The target was a DNA methyltransferase from the Terrabacteria group, possibly a single domain of it.

Target sequence: MDRALAARMLEVVQDIPPGRVATYGDVAARAGSASPRFAGWVLAHLSDETTPWHRVIRADGRLVAALREEQSRRLRTEGVPVDDGRVDLAHYRLRE

Starting nanobody binder, numbered sequentially along the chain: QVQLQESGGGLVQPGGSLRLSCAASGRTISDYDISWFRQAPGKEREFVATALWDDDERFYADSVQGRFTVSRDNAKNTVYLQMNSLKPEDTAVYYCAIILIKSGSGYLGYWGQGTQVTVSS

All structures and binding outcomes were predicted from models of the complex, and none was measured.

## Step 1: position 59

Modeling suggested that, with p.Phe59Met in CDR2, the binder retained about the affinity of the parent (the best design so far, here the starting one). Methionine packed against the target's helical residues Phe38 and Trp41 as phenylalanine had, so an aromatic ring appeared dispensable. The edit was not kept.

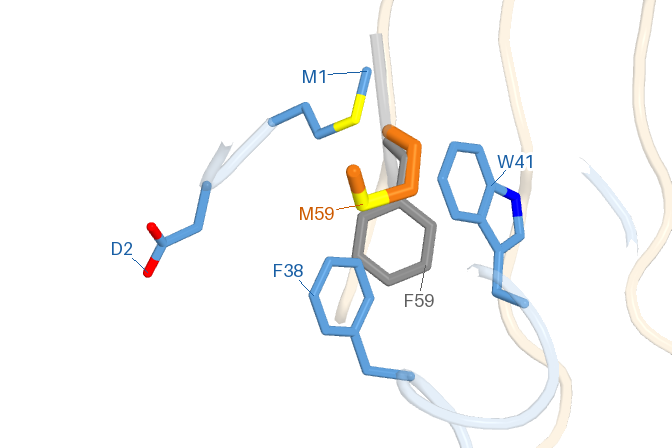
The p.Phe59Met edit with target Phe38 and Trp41, showing the old side chain in gray, the new one in orange and target residues in blue. These views use one predicted model apiece and draw its polar contacts as dashes; the text goes by what most predictions agree on, which may be fewer bonds.

## Step 2: position 99

Against the parent, p.Ile99Asn in CDR3 was predicted to make a far poorer binder. Isoleucine had packed against target Ala44 and His45, whereas the variant could not be placed reliably on the target. A polar amide was probably ill suited to this packing site, and Ile99 stayed.

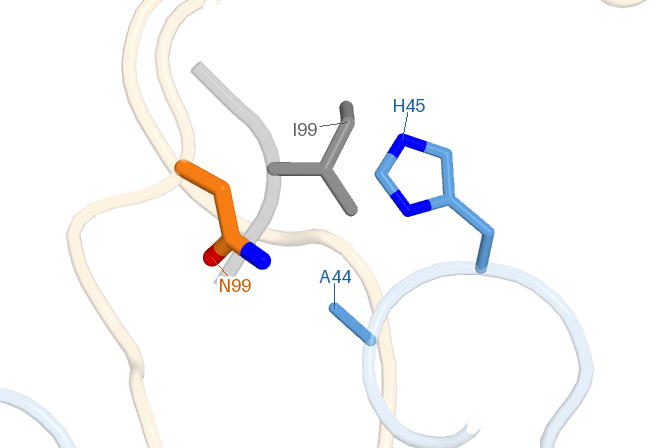
The p.Ile99Asn variant laid onto the parent's pose, with target Ala44 and His45.

## Step 3: position 102

Introducing p.Lys102His into CDR3 left the modeled grip on the target essentially unchanged. Histidine preserved the backbone-to-backbone hydrogen bond with target Ala44 and the packing on His45. It also packed against target Ser47, in a loop, and hydrogen-bonded to its backbone. These additions brought no evident benefit, and Lys102 remained.

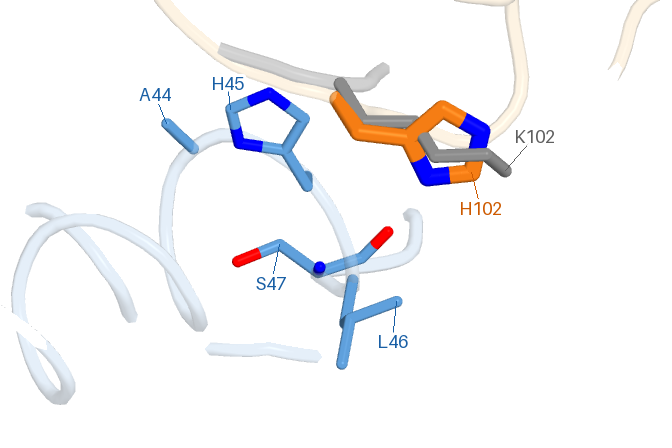
The p.Lys102His edit with target Ala44, His45 and Ser47.

## Step 4: position 100

With p.Leu100Phe in CDR3, the binder's predicted hold tightened. Leucine had packed against target Ala66, while phenylalanine reached Leu67 as well. The larger ring probably covered more of this nonpolar helical surface. The variant became the parent.

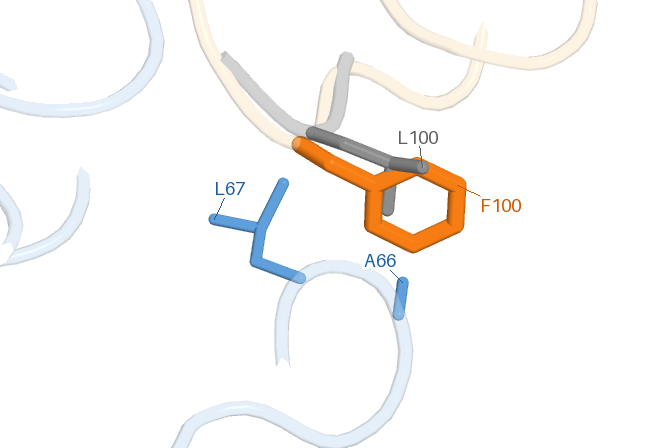
The p.Leu100Phe edit with target Ala66 and Leu67.

## Step 5: position 59

Modeling suggested that the binder gained affinity with p.Phe59Val. Valine kept the packing on target Phe38 and Trp41, and the binder's framework residue Asp62 gained a hydrogen bond to the backbone of target Met1. A compact side chain may have let this region settle closer than the longer phenylalanine or methionine did. The edit was carried forward.

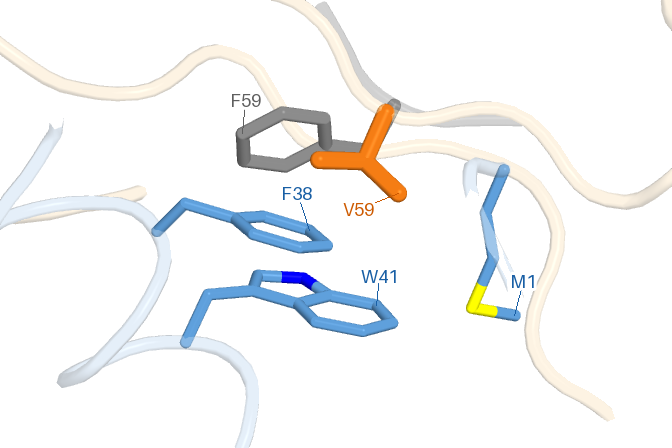
The p.Phe59Val edit with target Met1, Phe38 and Trp41.

## Step 6: position 53

Relative to the parent, p.Trp53Arg in CDR2 was predicted to give a better binder. Tryptophan had packed against target Arg37 and hydrogen-bonded to it through the backbone. Arginine kept the packing but lost that bond and brought like charges together, so the local contacts did not explain the gain. Elsewhere, the binder's framework residue Phe37 began packing on target His45, which may have contributed. This variant became the parent.

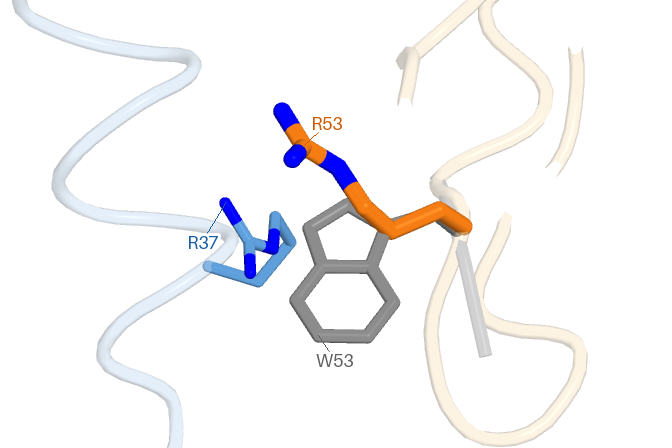
The p.Trp53Arg edit with target Arg37.

## Step 7: position 102

Placing p.Lys102Trp on the parent loosened its modeled grip. Tryptophan lay against target Ser47 and Asp48, giving up the backbone hydrogen bond with Ala44 and the packing on His45. Binder Ile99 also lost contact with His45, and binder Val59 with target Met1. The bulky indole seemed to displace the loop in a way histidine had not, and the edit was dropped.

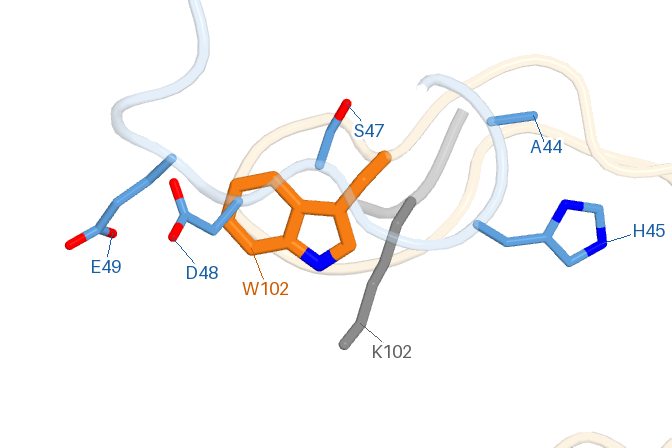
The p.Lys102Trp edit with target Ala44, His45, Ser47 and Asp48.

## Step 8: position 35

With p.Ser35Gln in CDR1, the predicted hold became far weaker. The binder's serine had hydrogen-bonded to target His45, but the variant yielded no dependable binding geometry. Although glutamine can also form hydrogen bonds, it was probably too long for this space. Serine was retained.

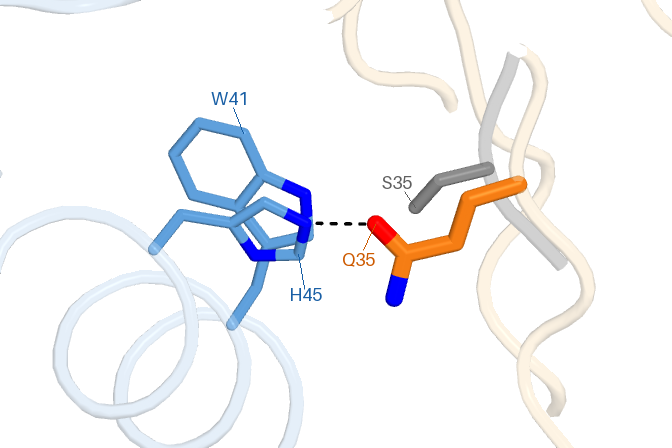
The p.Ser35Gln edit with target Trp41 and His45.

## Step 9: position 101

Modeling indicated that the binder lost affinity with p.Ile101Trp in CDR3. Both side chains packed against the target's Trp53 and Leu67, so the contacts offered no clear explanation. The large, flat indole may have fitted less well than the branched isoleucine, which stayed.

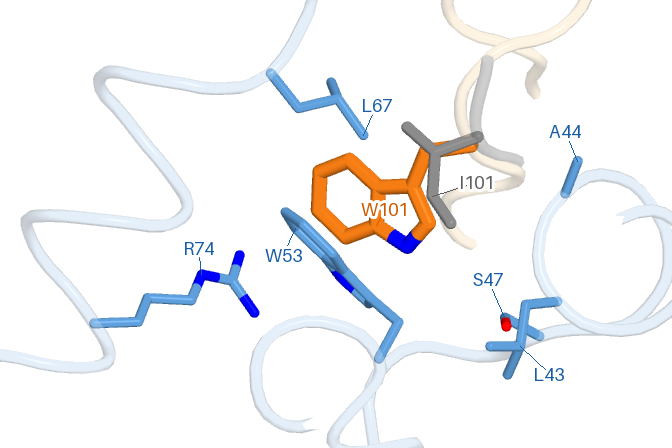
The p.Ile101Trp edit with target Trp53 and Leu67.

## Step 10: position 99

Compared with the parent, p.Ile99Met was predicted to make a poorer binder and was set aside. Methionine kept the packing on target His45 but lost that on Ala44. Together with the asparagine result, this suggested that the site favored isoleucine's branched shape as well as its nonpolar character.

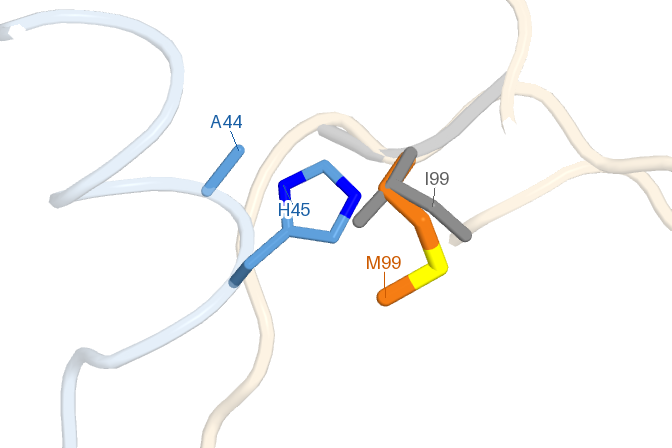
The p.Ile99Met edit with target Ala44 and His45.

## Step 11: position 102

Adding p.Lys102Arg left the computed grip about the same, and the parent stood. Arginine kept the backbone hydrogen bond with target Ala44 and the packing on His45, and added a hydrogen bond to the Ser47 backbone. Lysine, histidine and arginine all preserved the Ala44 and His45 contacts while tryptophan did not, suggesting that these mattered more than reaching Ser47.

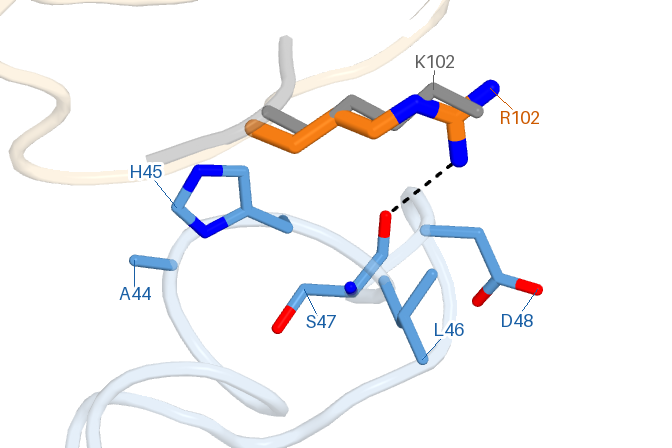
The p.Lys102Arg edit with target Ala44, His45 and Ser47.

## Step 12: position 50

With p.Thr50Phe in CDR2, the predicted hold loosened sharply. Threonine had both packed against and hydrogen-bonded to target Trp41, whereas the variant's position on the target was left uncertain. Phenylalanine lacks the hydroxyl and probably crowded the tryptophan as well. The edit was discarded.

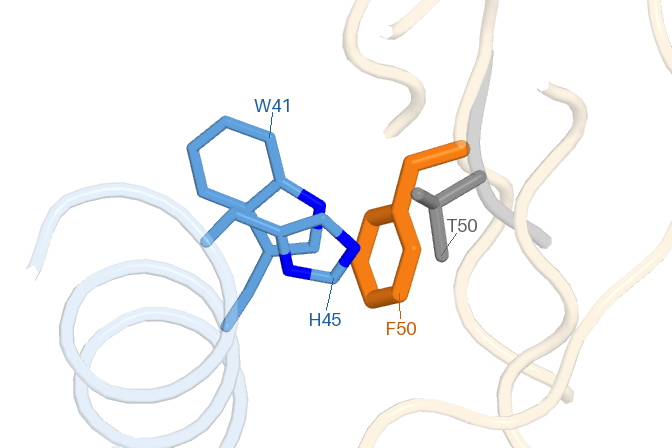
The p.Thr50Phe edit with target Trp41 and His45.

## Step 13: position 54

Modeling suggested that the binder roughly retained its affinity with p.Asp54Ser in CDR2. Aspartate had formed a salt bridge with target Arg37, which serine only grazed, and binder Val59 lost its packing on target Met1. The bridge apparently contributed little, as is common where water competes for the charges. Asp54 remained.

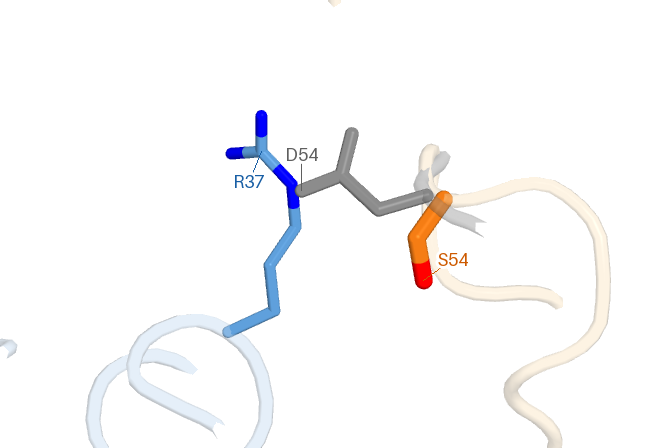
The p.Asp54Ser edit with target Arg37.

## Step 14: position 108

Against the parent, p.Leu108His in CDR3 was predicted to leave binding much as it was. Leucine had only brushed target Leu67, and histidine made no lasting contact with the target. Binder Val59 again lost its packing on target Met1. Position 108 appeared peripheral, and the edit was not adopted.

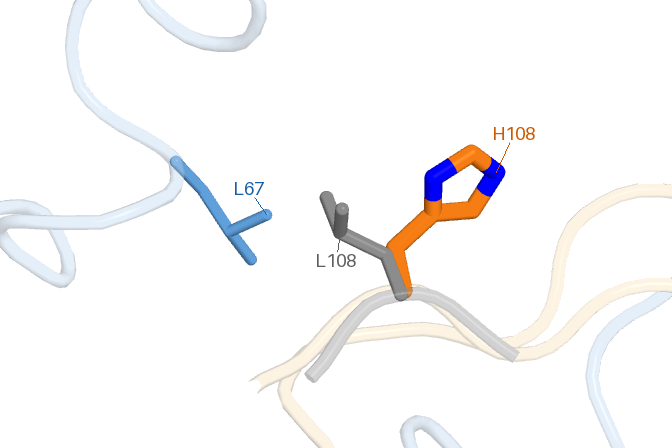
The p.Leu108His edit with target Leu67.

## Step 15: position 108

Grafting p.Leu108Met onto the parent left its modeled grip about level. Methionine packed against target Leu67 more fully than leucine had, while binder Leu52 lost its packing on target Arg37. These shifts may have offset each other, although the histidine result suggested that this position simply mattered little. Leu108 stayed.

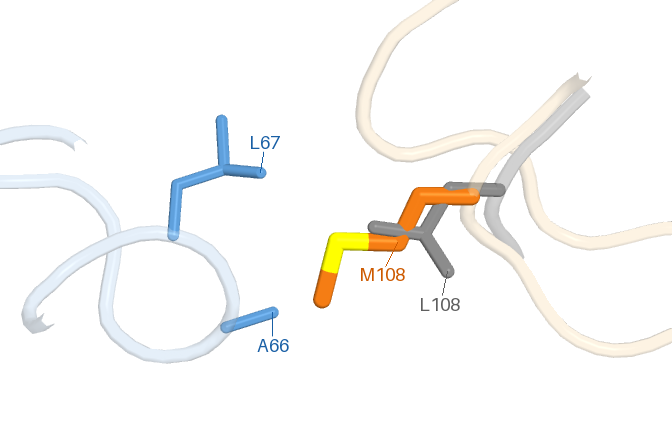
The p.Leu108Met edit with target Ala66 and Leu67.

## Step 16: position 53

With p.Arg53Gln, the predicted hold stayed about the same, and the parent was kept. Glutamine removed the like-charge pairing with target Arg37 but made only marginal contact with it, and binder Asp54 lost its salt bridge to that residue. The earlier gain at this position therefore probably owed more to removing tryptophan than to adding arginine.

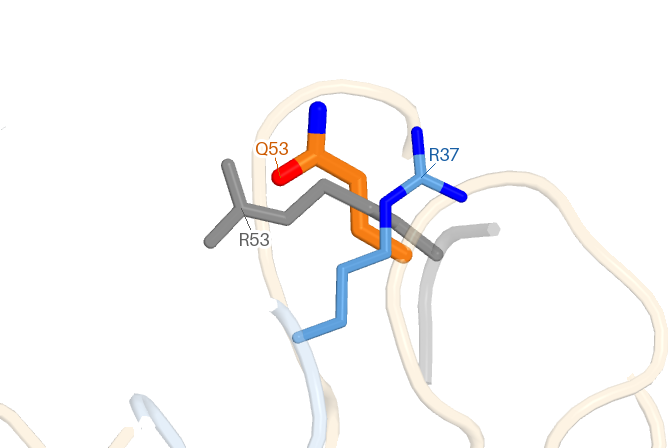
The p.Arg53Gln edit with target Arg37.

## The resulting design

The best design overall carried p.Leu100Phe, p.Phe59Val and p.Trp53Arg. It was predicted to bind far better than the starting nanobody, with a confidently modeled interface.

Final sequence: QVQLQESGGGLVQPGGSLRLSCAASGRTISDYDISWFRQAPGKEREFVATALRDDDERVYADSVQGRFTVSRDNAKNTVYLQMNSLKPEDTAVYYCAIIFIKSGSGYLGYWGQGTQVTVSS

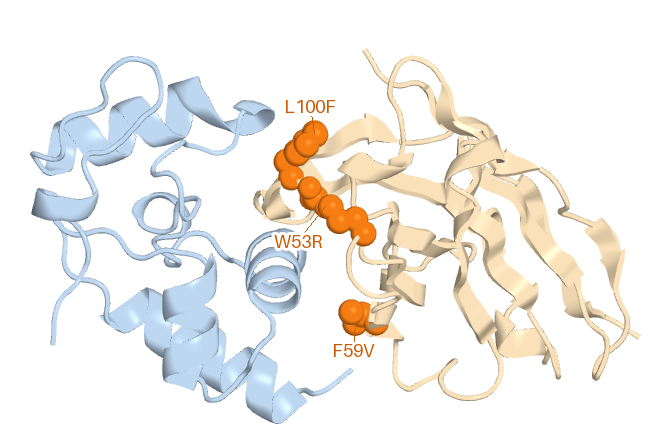
The whole final complex, with the target in pale blue, the binder in pale orange and the side chains that differ from the start as orange spheres.

The predictions favored a close fit around the target's helical residues Trp41, Ala44 and His45. On the binder, this meant small hydroxyl-bearing side chains at positions 35 and 50, isoleucine at 99, and a residue at 102 that preserved the backbone bond to Ala44 (lysine, histidine or arginine). The binder's framework residues Phe37 and Phe47 also packed here, though neither was varied.

At the neighboring nonpolar surfaces, the models preferred phenylalanine at binder position 100 against target Ala66 and Leu67, isoleucine at 101 against target Trp53 and Leu67, and compact valine at 59 against target Phe38 and Trp41. Binder positions 54 and 108 tolerated the changes tried, and 53 accepted arginine or glutamine, so charge pairing with target Arg37 appeared secondary.

The predictions argued against larger side chains at binder positions 35 and 50, tryptophan at 53, 101 or 102, and a polar or unbranched replacement for Ile99.